# A minibinder interface with GspF

## The starting interface

The starting design was an 85-residue minibinder against general secretion pathway protein GspF from unclassified Ectothiorhodospiraceae. No experimental measurements were used, and all structures and binding effects were computational predictions.

Target sequence: MKYKNHPKSVEQYVKLVDDTLIDVEEFMACLEFDMDEPGEQLHILEPIAAVLTKMRAEMTDGSYLFGKDDLPFMDVANKLSQSLPFTQHLAVINETHIKGLDIEDD

Starting design: SLSLAERLERQFKKYYALQSPEVIREAVELLVAALESDSDSDSGSDSAAIRRRAARAARRLRESGEGGFPARLLRKIIARVLAED

Here is the predicted structure of the unmutated complex.
């Protein structure tokens, strides 16, 4: 499922992080299996997966904090192809990290 | 009738549940203190007054705290609670 809107609930945010990490890891596995020289994209993707993994663990143990600054992967994520299924999801995760959940005004 | 603190805590548990219960409780305590000490003459019930009160309280929390409370989400939550009165 493609996630085009910012998450409006904690549950949606956690699922977005989960789904995005799965997509990144599946793409890394495809690169390792299908390509002779995967190293450059793997080098970009490995830090992304590491940050998402840490973030997800913090969400589980209650230590996750929304932040003021871009997540560490944004510098490298900006180098990813816009055609990849998870590139926009990384941007949404980052915006949610900084701005919080996109709840409606009352 | 839930108290202001109870209503804020319910909203925080809903939207900041990823952060520990102690972090939430401390934030709520500070917000209640800020809102109760706010004697601004614009403390009426219209939307603009409510948003201004929410913005001031949110600023107090963000200035005293160690991150974790994005300004826009925080202001929306506080305003929502104040509008329920």

The binder's helix 1 and adjoining loop met the target through Tyr15, Tyr16, Leu18 and Gln19. Binder Pro70 rested against target Phe66 and Ile98 to Gly100, while helix 4 followed the target's acidic C-terminal tail. Each round mutated the template, meaning the best design up to that point.

## Helix 1, its adjoining loop and helix 4

Round 1 combined p.Lys14Glu and p.Lys76His. Binder Lys14 had grazed target Val10, while Lys76 had contacted target Ile103 and formed a salt bridge with Asp105. Carrying both, the binder was predicted to interact more weakly than the template. No reliable pose emerged. Lost charge pairing may have contributed, but the mutations were not separated.

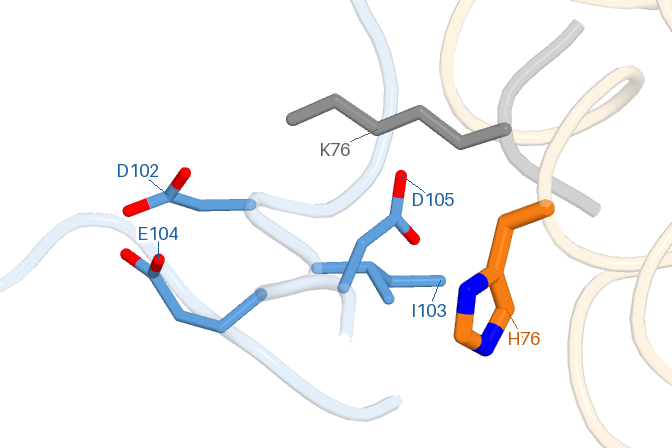
Binder p.Lys76His beside target Asp102 to Asp105, with the old side chain gray, the new one orange and target residues blue. These views use one predicted model apiece and draw its polar contacts as dashes; the discussion ignores those that don't recur across predictions.

Round 2 introduced p.Leu18Trp in the loop, where leucine had packed against target Val10, Tyr13, Met59 and Tyr64. Predicted binding strength was far higher than for the template, and this variant replaced it. Tryptophan kept those contacts, added target Val14, Gly62 and Phe66, and hydrogen-bonded to the Met59 backbone. The indole probably filled this hydrophobic site more fully while supplying a donor that leucine lacks. Elsewhere, binder Arg72 gained a salt bridge with target Glu95, and Ser20 and Gly68 lost backbone hydrogen bonds.

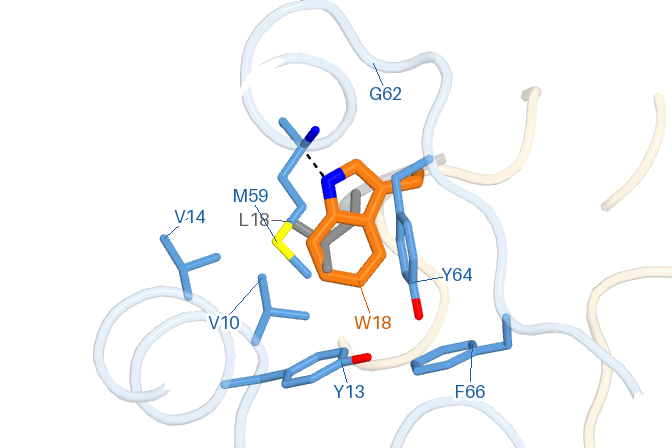
Binder p.Leu18Trp among target Val10, Tyr13, Val14, Met59, Tyr64 and Phe66.

Round 3 tested p.Arg80Leu in helix 4, where arginine had hydrogen-bonded to the backbone of target Glu104. Set against the template, the variant was a weaker predicted binder. Leucine only brushed Glu104, and binder Lys76 lost its salt bridge with target Asp105, suggesting that a nonpolar side chain suited this acidic stretch poorly.

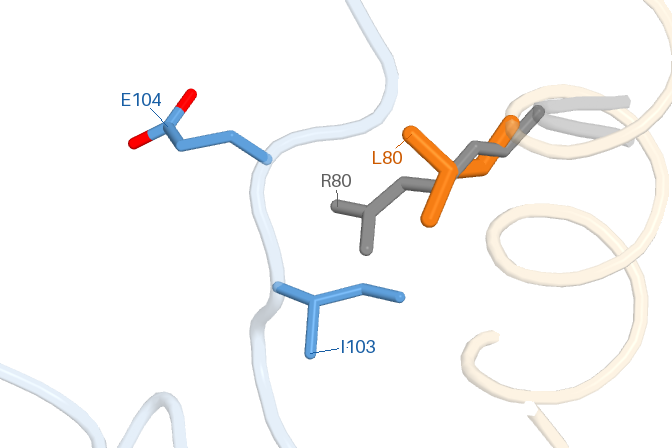
Binder p.Arg80Leu near target Ile103 and Glu104.

Round 4 replaced the same arginine through p.Arg80His. The modelled interaction was much weaker than the template's. Histidine packed against and hydrogen-bonded to target Asp106 instead of Glu104, so a hydrogen bond alone apparently could not replace arginine's reach and charge.

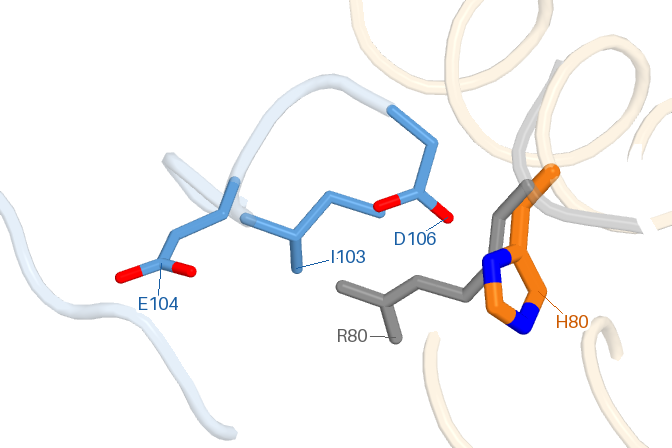
Binder p.Arg80His near target Ile103, Glu104 and Asp106.

## Loop position 68 and helices 3 and 4

Round 5 paired p.Gly68Gln with p.Leu73Phe. In the template, Gly68 lightly touched target Phe66, and Leu73 packed against target Gly100, Leu101 and Ile103 while sharing a backbone hydrogen bond with Lys99. Computed binding strength fell far below the template's. The complex could not be placed confidently, and neither mutation could be singled out.

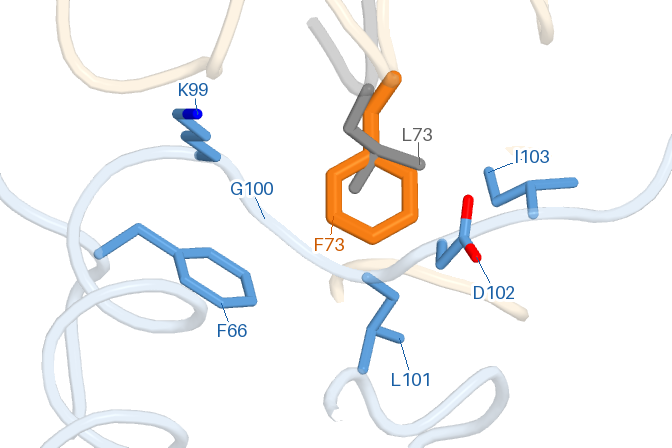
Binder p.Leu73Phe beside target Phe66 and Lys99 to Ile103.

Round 6 combined p.Ile50Arg, at a helix 3 position without steady target contact, and p.Gly68Tyr, at the glycine bordering target Phe66. The variant was a stronger predicted binder and became the template. Arg50 formed a salt bridge with target Asp106, which binder Ala83 now also touched. Tyr68 packed along target Phe66, Gly67 and Lys68 and hydrogen-bonded to the Ile98 backbone, although binder Trp18 lost contact with Phe66. Either charge pairing or added packing could have produced the gain.

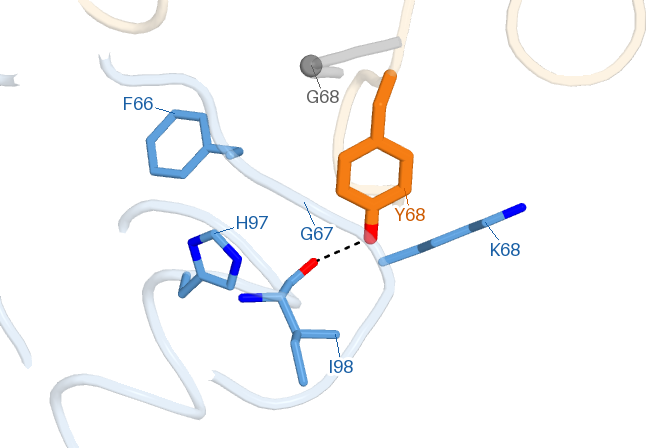
Binder p.Gly68Tyr near target Phe66, Gly67, Lys68, His97 and Ile98.

Round 7 introduced p.Lys76Met and p.Ala79Tyr. Lys76 had contacted target Ile103 and paired with Asp102 and Asp105, while Ala79 had scarcely reached Asp106. The binder carrying both was predicted to interact far more weakly than the template. It had no dependable pose, possibly owing to the lost charge, the added bulk or both.

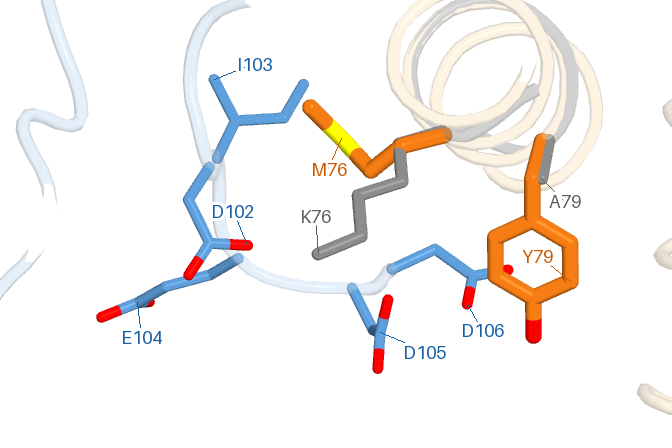
Binder p.Lys76Met and p.Ala79Tyr, overlaid on the earlier design's pose, beside target Asp102 to Asp106.

## Contacts with target Phe66 and the tail

Round 8 joined p.Tyr16Asn, at a loop residue touching target Phe66, with p.Lys76Arg, at the lysine bridging target Asp102 and Asp105. Predicted binding strength was about level with the template, which was retained. Asn16 still touched Phe66. Arg76 kept the Asp102 salt bridge and Ile103 contacts but merely packed against Asp105. Preserving the positive charge may have made the pair tolerable.

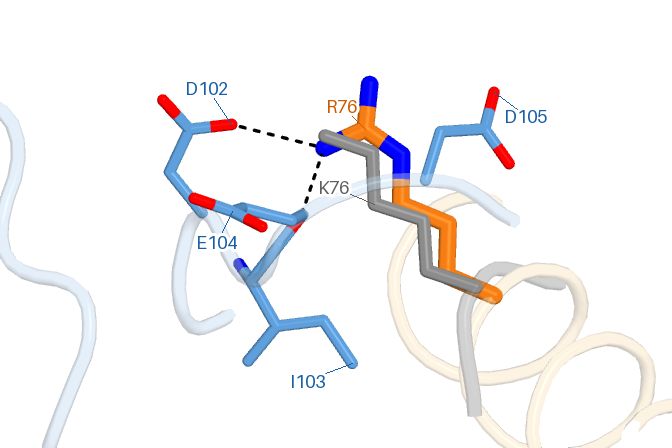
Binder p.Lys76Arg beside target Asp102 to Asp105.

Round 9 combined p.Leu73Tyr and p.Arg80Thr, altering the binder's contacts with target Lys99 to Leu101, Ile103 and Glu104. Against the template, this was a much weaker predicted binder. Its placement was uncertain, leaving no contacts to explain the loss.

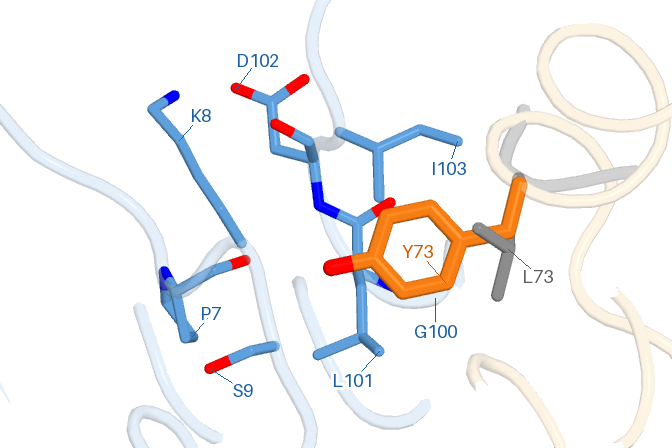
Binder p.Leu73Tyr, overlaid on the earlier design's pose, near target Pro7 to Ser9 and Gly100 to Ile103.

Round 10 paired p.Gln19Leu, at a loop residue resting on target Leu65, with p.Leu73Phe, at the leucine against target Gly100, Leu101 and Ile103. The computed interaction was far weaker than the template's. Leu19 hardly reached Leu65, and Phe73 added target Phe66 but lost the Lys99 backbone bond. Binder Trp18 lost target Val14, and Arg72 lost its Glu95 salt bridge, suggesting that the pair shifted the interface.

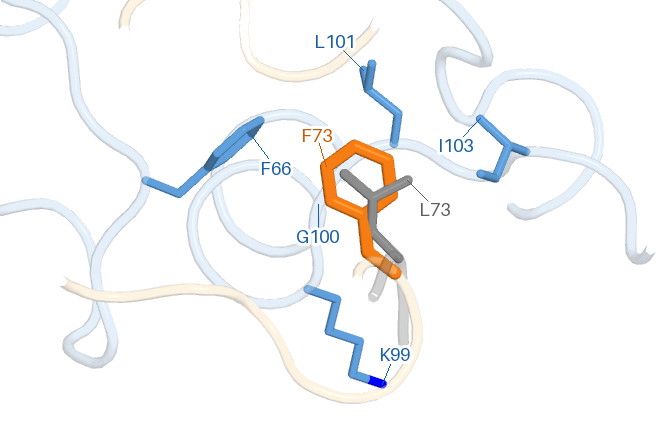
Binder p.Leu73Phe near target Phe66, Lys99, Gly100, Leu101 and Ile103.

Round 11 tested p.Pro70Ile, at the loop proline nestled against target Phe66, Ile98, Lys99 and Gly100. Predicted binding strength was far below the template's, and no trustworthy pose was found. Proline's rigid ring may have shaped the approach to helix 4.

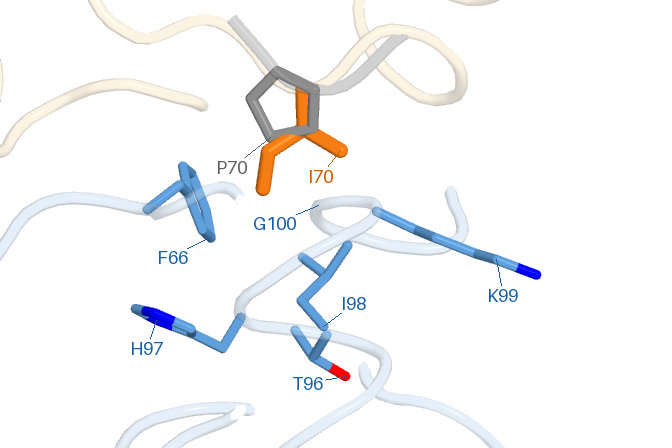
Binder p.Pro70Ile, overlaid on the earlier design's pose, near target Phe66 and Thr96 to Gly100.

Round 12 applied p.Leu73Lys to the leucine lying on target Gly100, Leu101 and Ile103. The variant was a far weaker predicted binder than the template. Its pose was unresolved, but a charge would plausibly be unwelcome on this nonpolar patch.

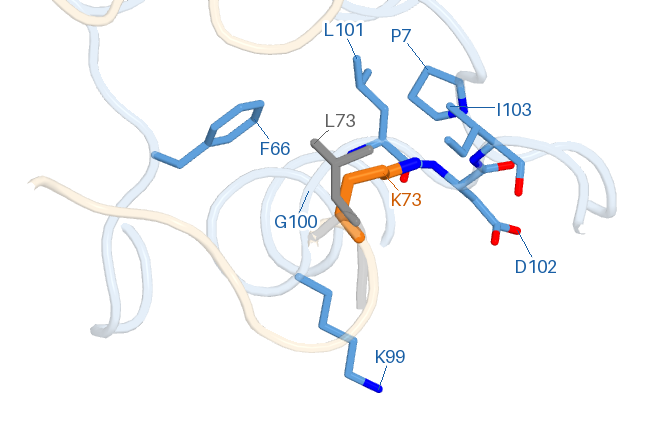
Binder p.Leu73Lys, overlaid on the earlier design's pose, near target Pro7, Phe66 and Lys99 to Ile103.

Round 13 combined p.Leu73Ile, at that same patch, with p.Ala83Gly, at the alanine touching target Asp106. The modelled interaction was much weaker than the template's. Ile73 kept target Leu101 and Ile103 but lost Gly100 and the Lys99 bond, and Gly83 made no steady contact. Salt bridges from binder Arg50 to target Asp106 and from Lys76 to Asp102 also disappeared. Altered branching or a more flexible helix could have been responsible.

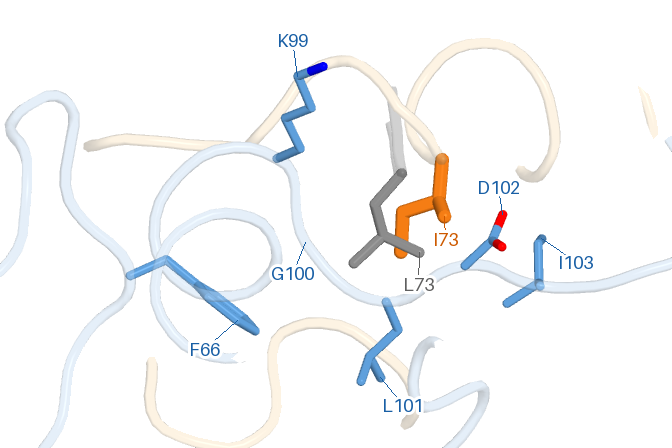
Binder p.Leu73Ile beside target Phe66 and Lys99 to Ile103.

Round 14 introduced p.Arg80Ile, removing the hydrogen-bond donor to the target Glu104 backbone. Computed binding strength was lower than for the template. Isoleucine packed against target Asp105, while binder Leu73 lost its Lys99 bond and Ala83 left Asp106. Packing again seemed a poor substitute for arginine's polar contact.

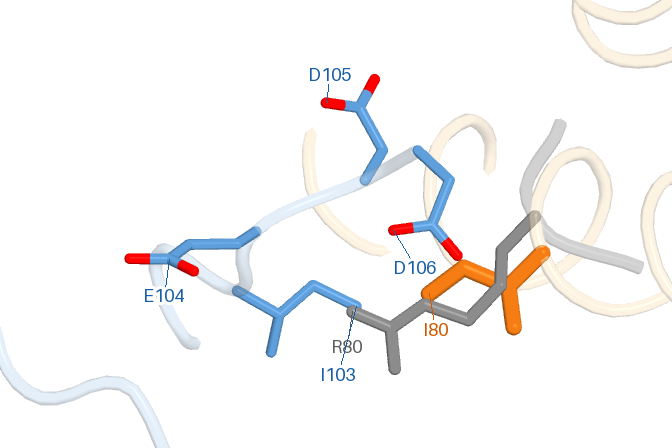
Binder p.Arg80Ile beside target Ile103 to Asp106.

## The binder's aromatic loop residues and position 73

Round 15 tested p.Trp18Met, at the tryptophan spanning the target site around Tyr13, Met59 and Tyr64. The variant was a much weaker predicted binder than the template and lacked a reliable pose. Like leucine, methionine offers neither the indole's breadth nor its donor, which may explain the preference.

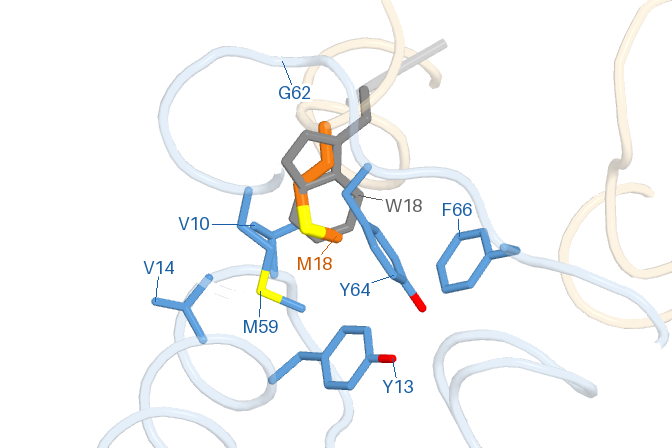
Binder p.Trp18Met among target Val10, Tyr13, Val14, Met59, Tyr64 and Phe66.

Round 16 applied p.Tyr16Trp to the tyrosine resting on target Phe66. The predicted interaction was weaker than the template's. Tryptophan still touched Phe66, but binder Arg50 and Ala83 lost target Asp106, and Pro70 lost Ile98. The local contact did not explain these distant changes.

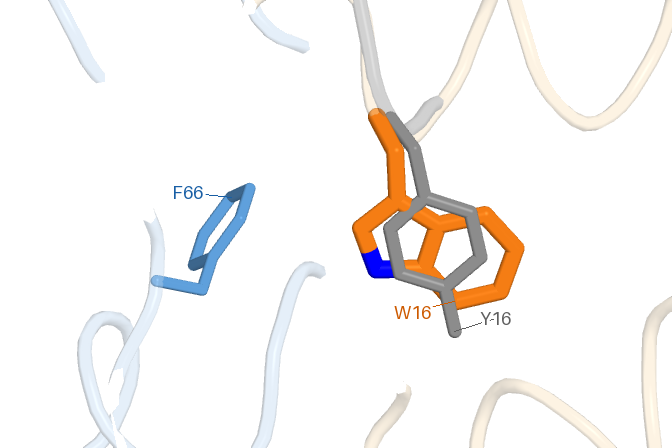
Binder p.Tyr16Trp beside target Phe66.

Round 17 tested p.Tyr68Val, where tyrosine had covered target Phe66 to Lys68 and bonded to the Ile98 backbone. Modelled binding strength was lower than for the template. Valine kept Phe66 and Gly67 but lost Lys68 and the hydrogen bond. Since binder Arg50 was unchanged, tyrosine's reach and hydroxyl appeared to matter in their own right.

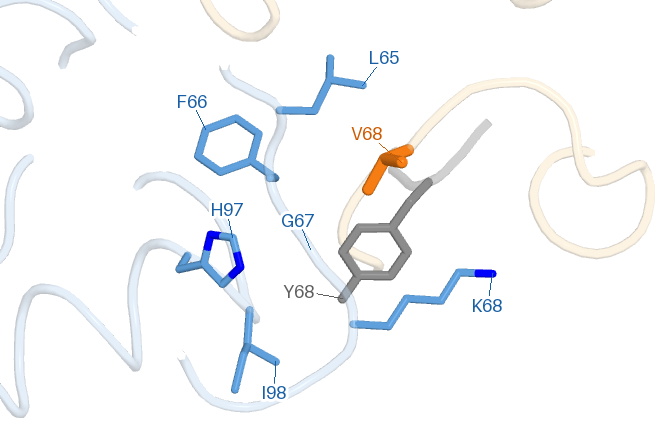
Binder p.Tyr68Val near target Leu65 to Lys68, His97 and Ile98.

Round 18 introduced p.Leu73Met, at the leucine contacting target Lys99 to Leu101 and Ile103. Set against the template, the variant was a weaker predicted binder. Methionine kept the packing and added target Phe66, but the Lys99 bond vanished, as did the salt bridge from binder Arg72 to target Asp102. Leucine's shape, beyond its hydrophobicity, probably mattered.

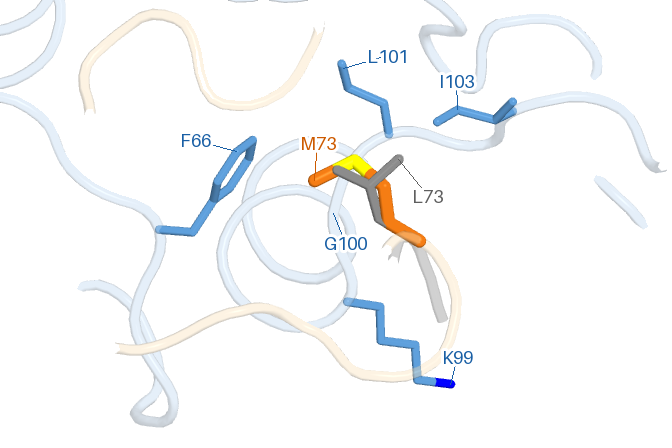
Binder p.Leu73Met near target Phe66, Lys99, Gly100, Leu101 and Ile103.

## The whole interface

The best design came from round 6 and carried p.Leu18Trp, p.Ile50Arg and p.Gly68Tyr. It was predicted to bind far more strongly than the starting design, with a confidently modelled interface.

Final design: SLSLAERLERQFKKYYAWQSPEVIREAVELLVAALESDSDSDSGSDSAARRRRAARAARRLRESGEGYFPARLLRKIIARVLAED

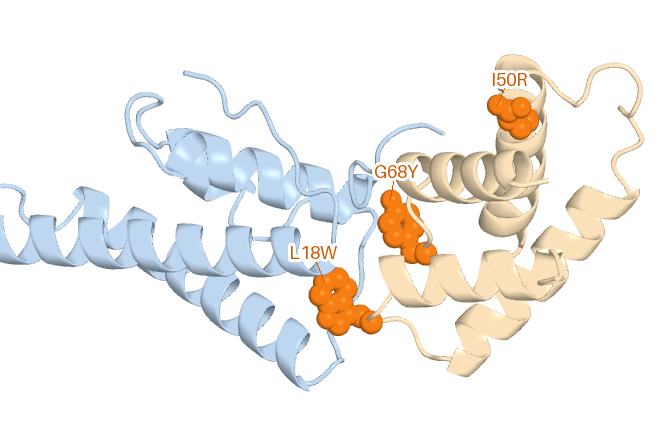
The final complex, with the target pale blue, the binder pale orange and side chains differing from the start as orange spheres.

The predictions favored aromatic side chains that both packed and bonded to the target backbone: binder Trp18 at the hydrophobic site around target Met59, and Tyr68 between target Phe66 and Ile98. They also favored rigid Pro70 and aliphatic Leu73 against the start of the target's tail.

Along the acidic tail, they favored long, positively charged binder residues: arginine at 80 and lysine, or possibly arginine, at 76. Binder Arg50 and Arg72 also formed salt bridges, although neither was tested alone. The predictions argued against smaller side chains at binder positions 18 and 68, tryptophan at 16, loss of charge at 80 and probably 76, and every tested replacement of Pro70 or Leu73.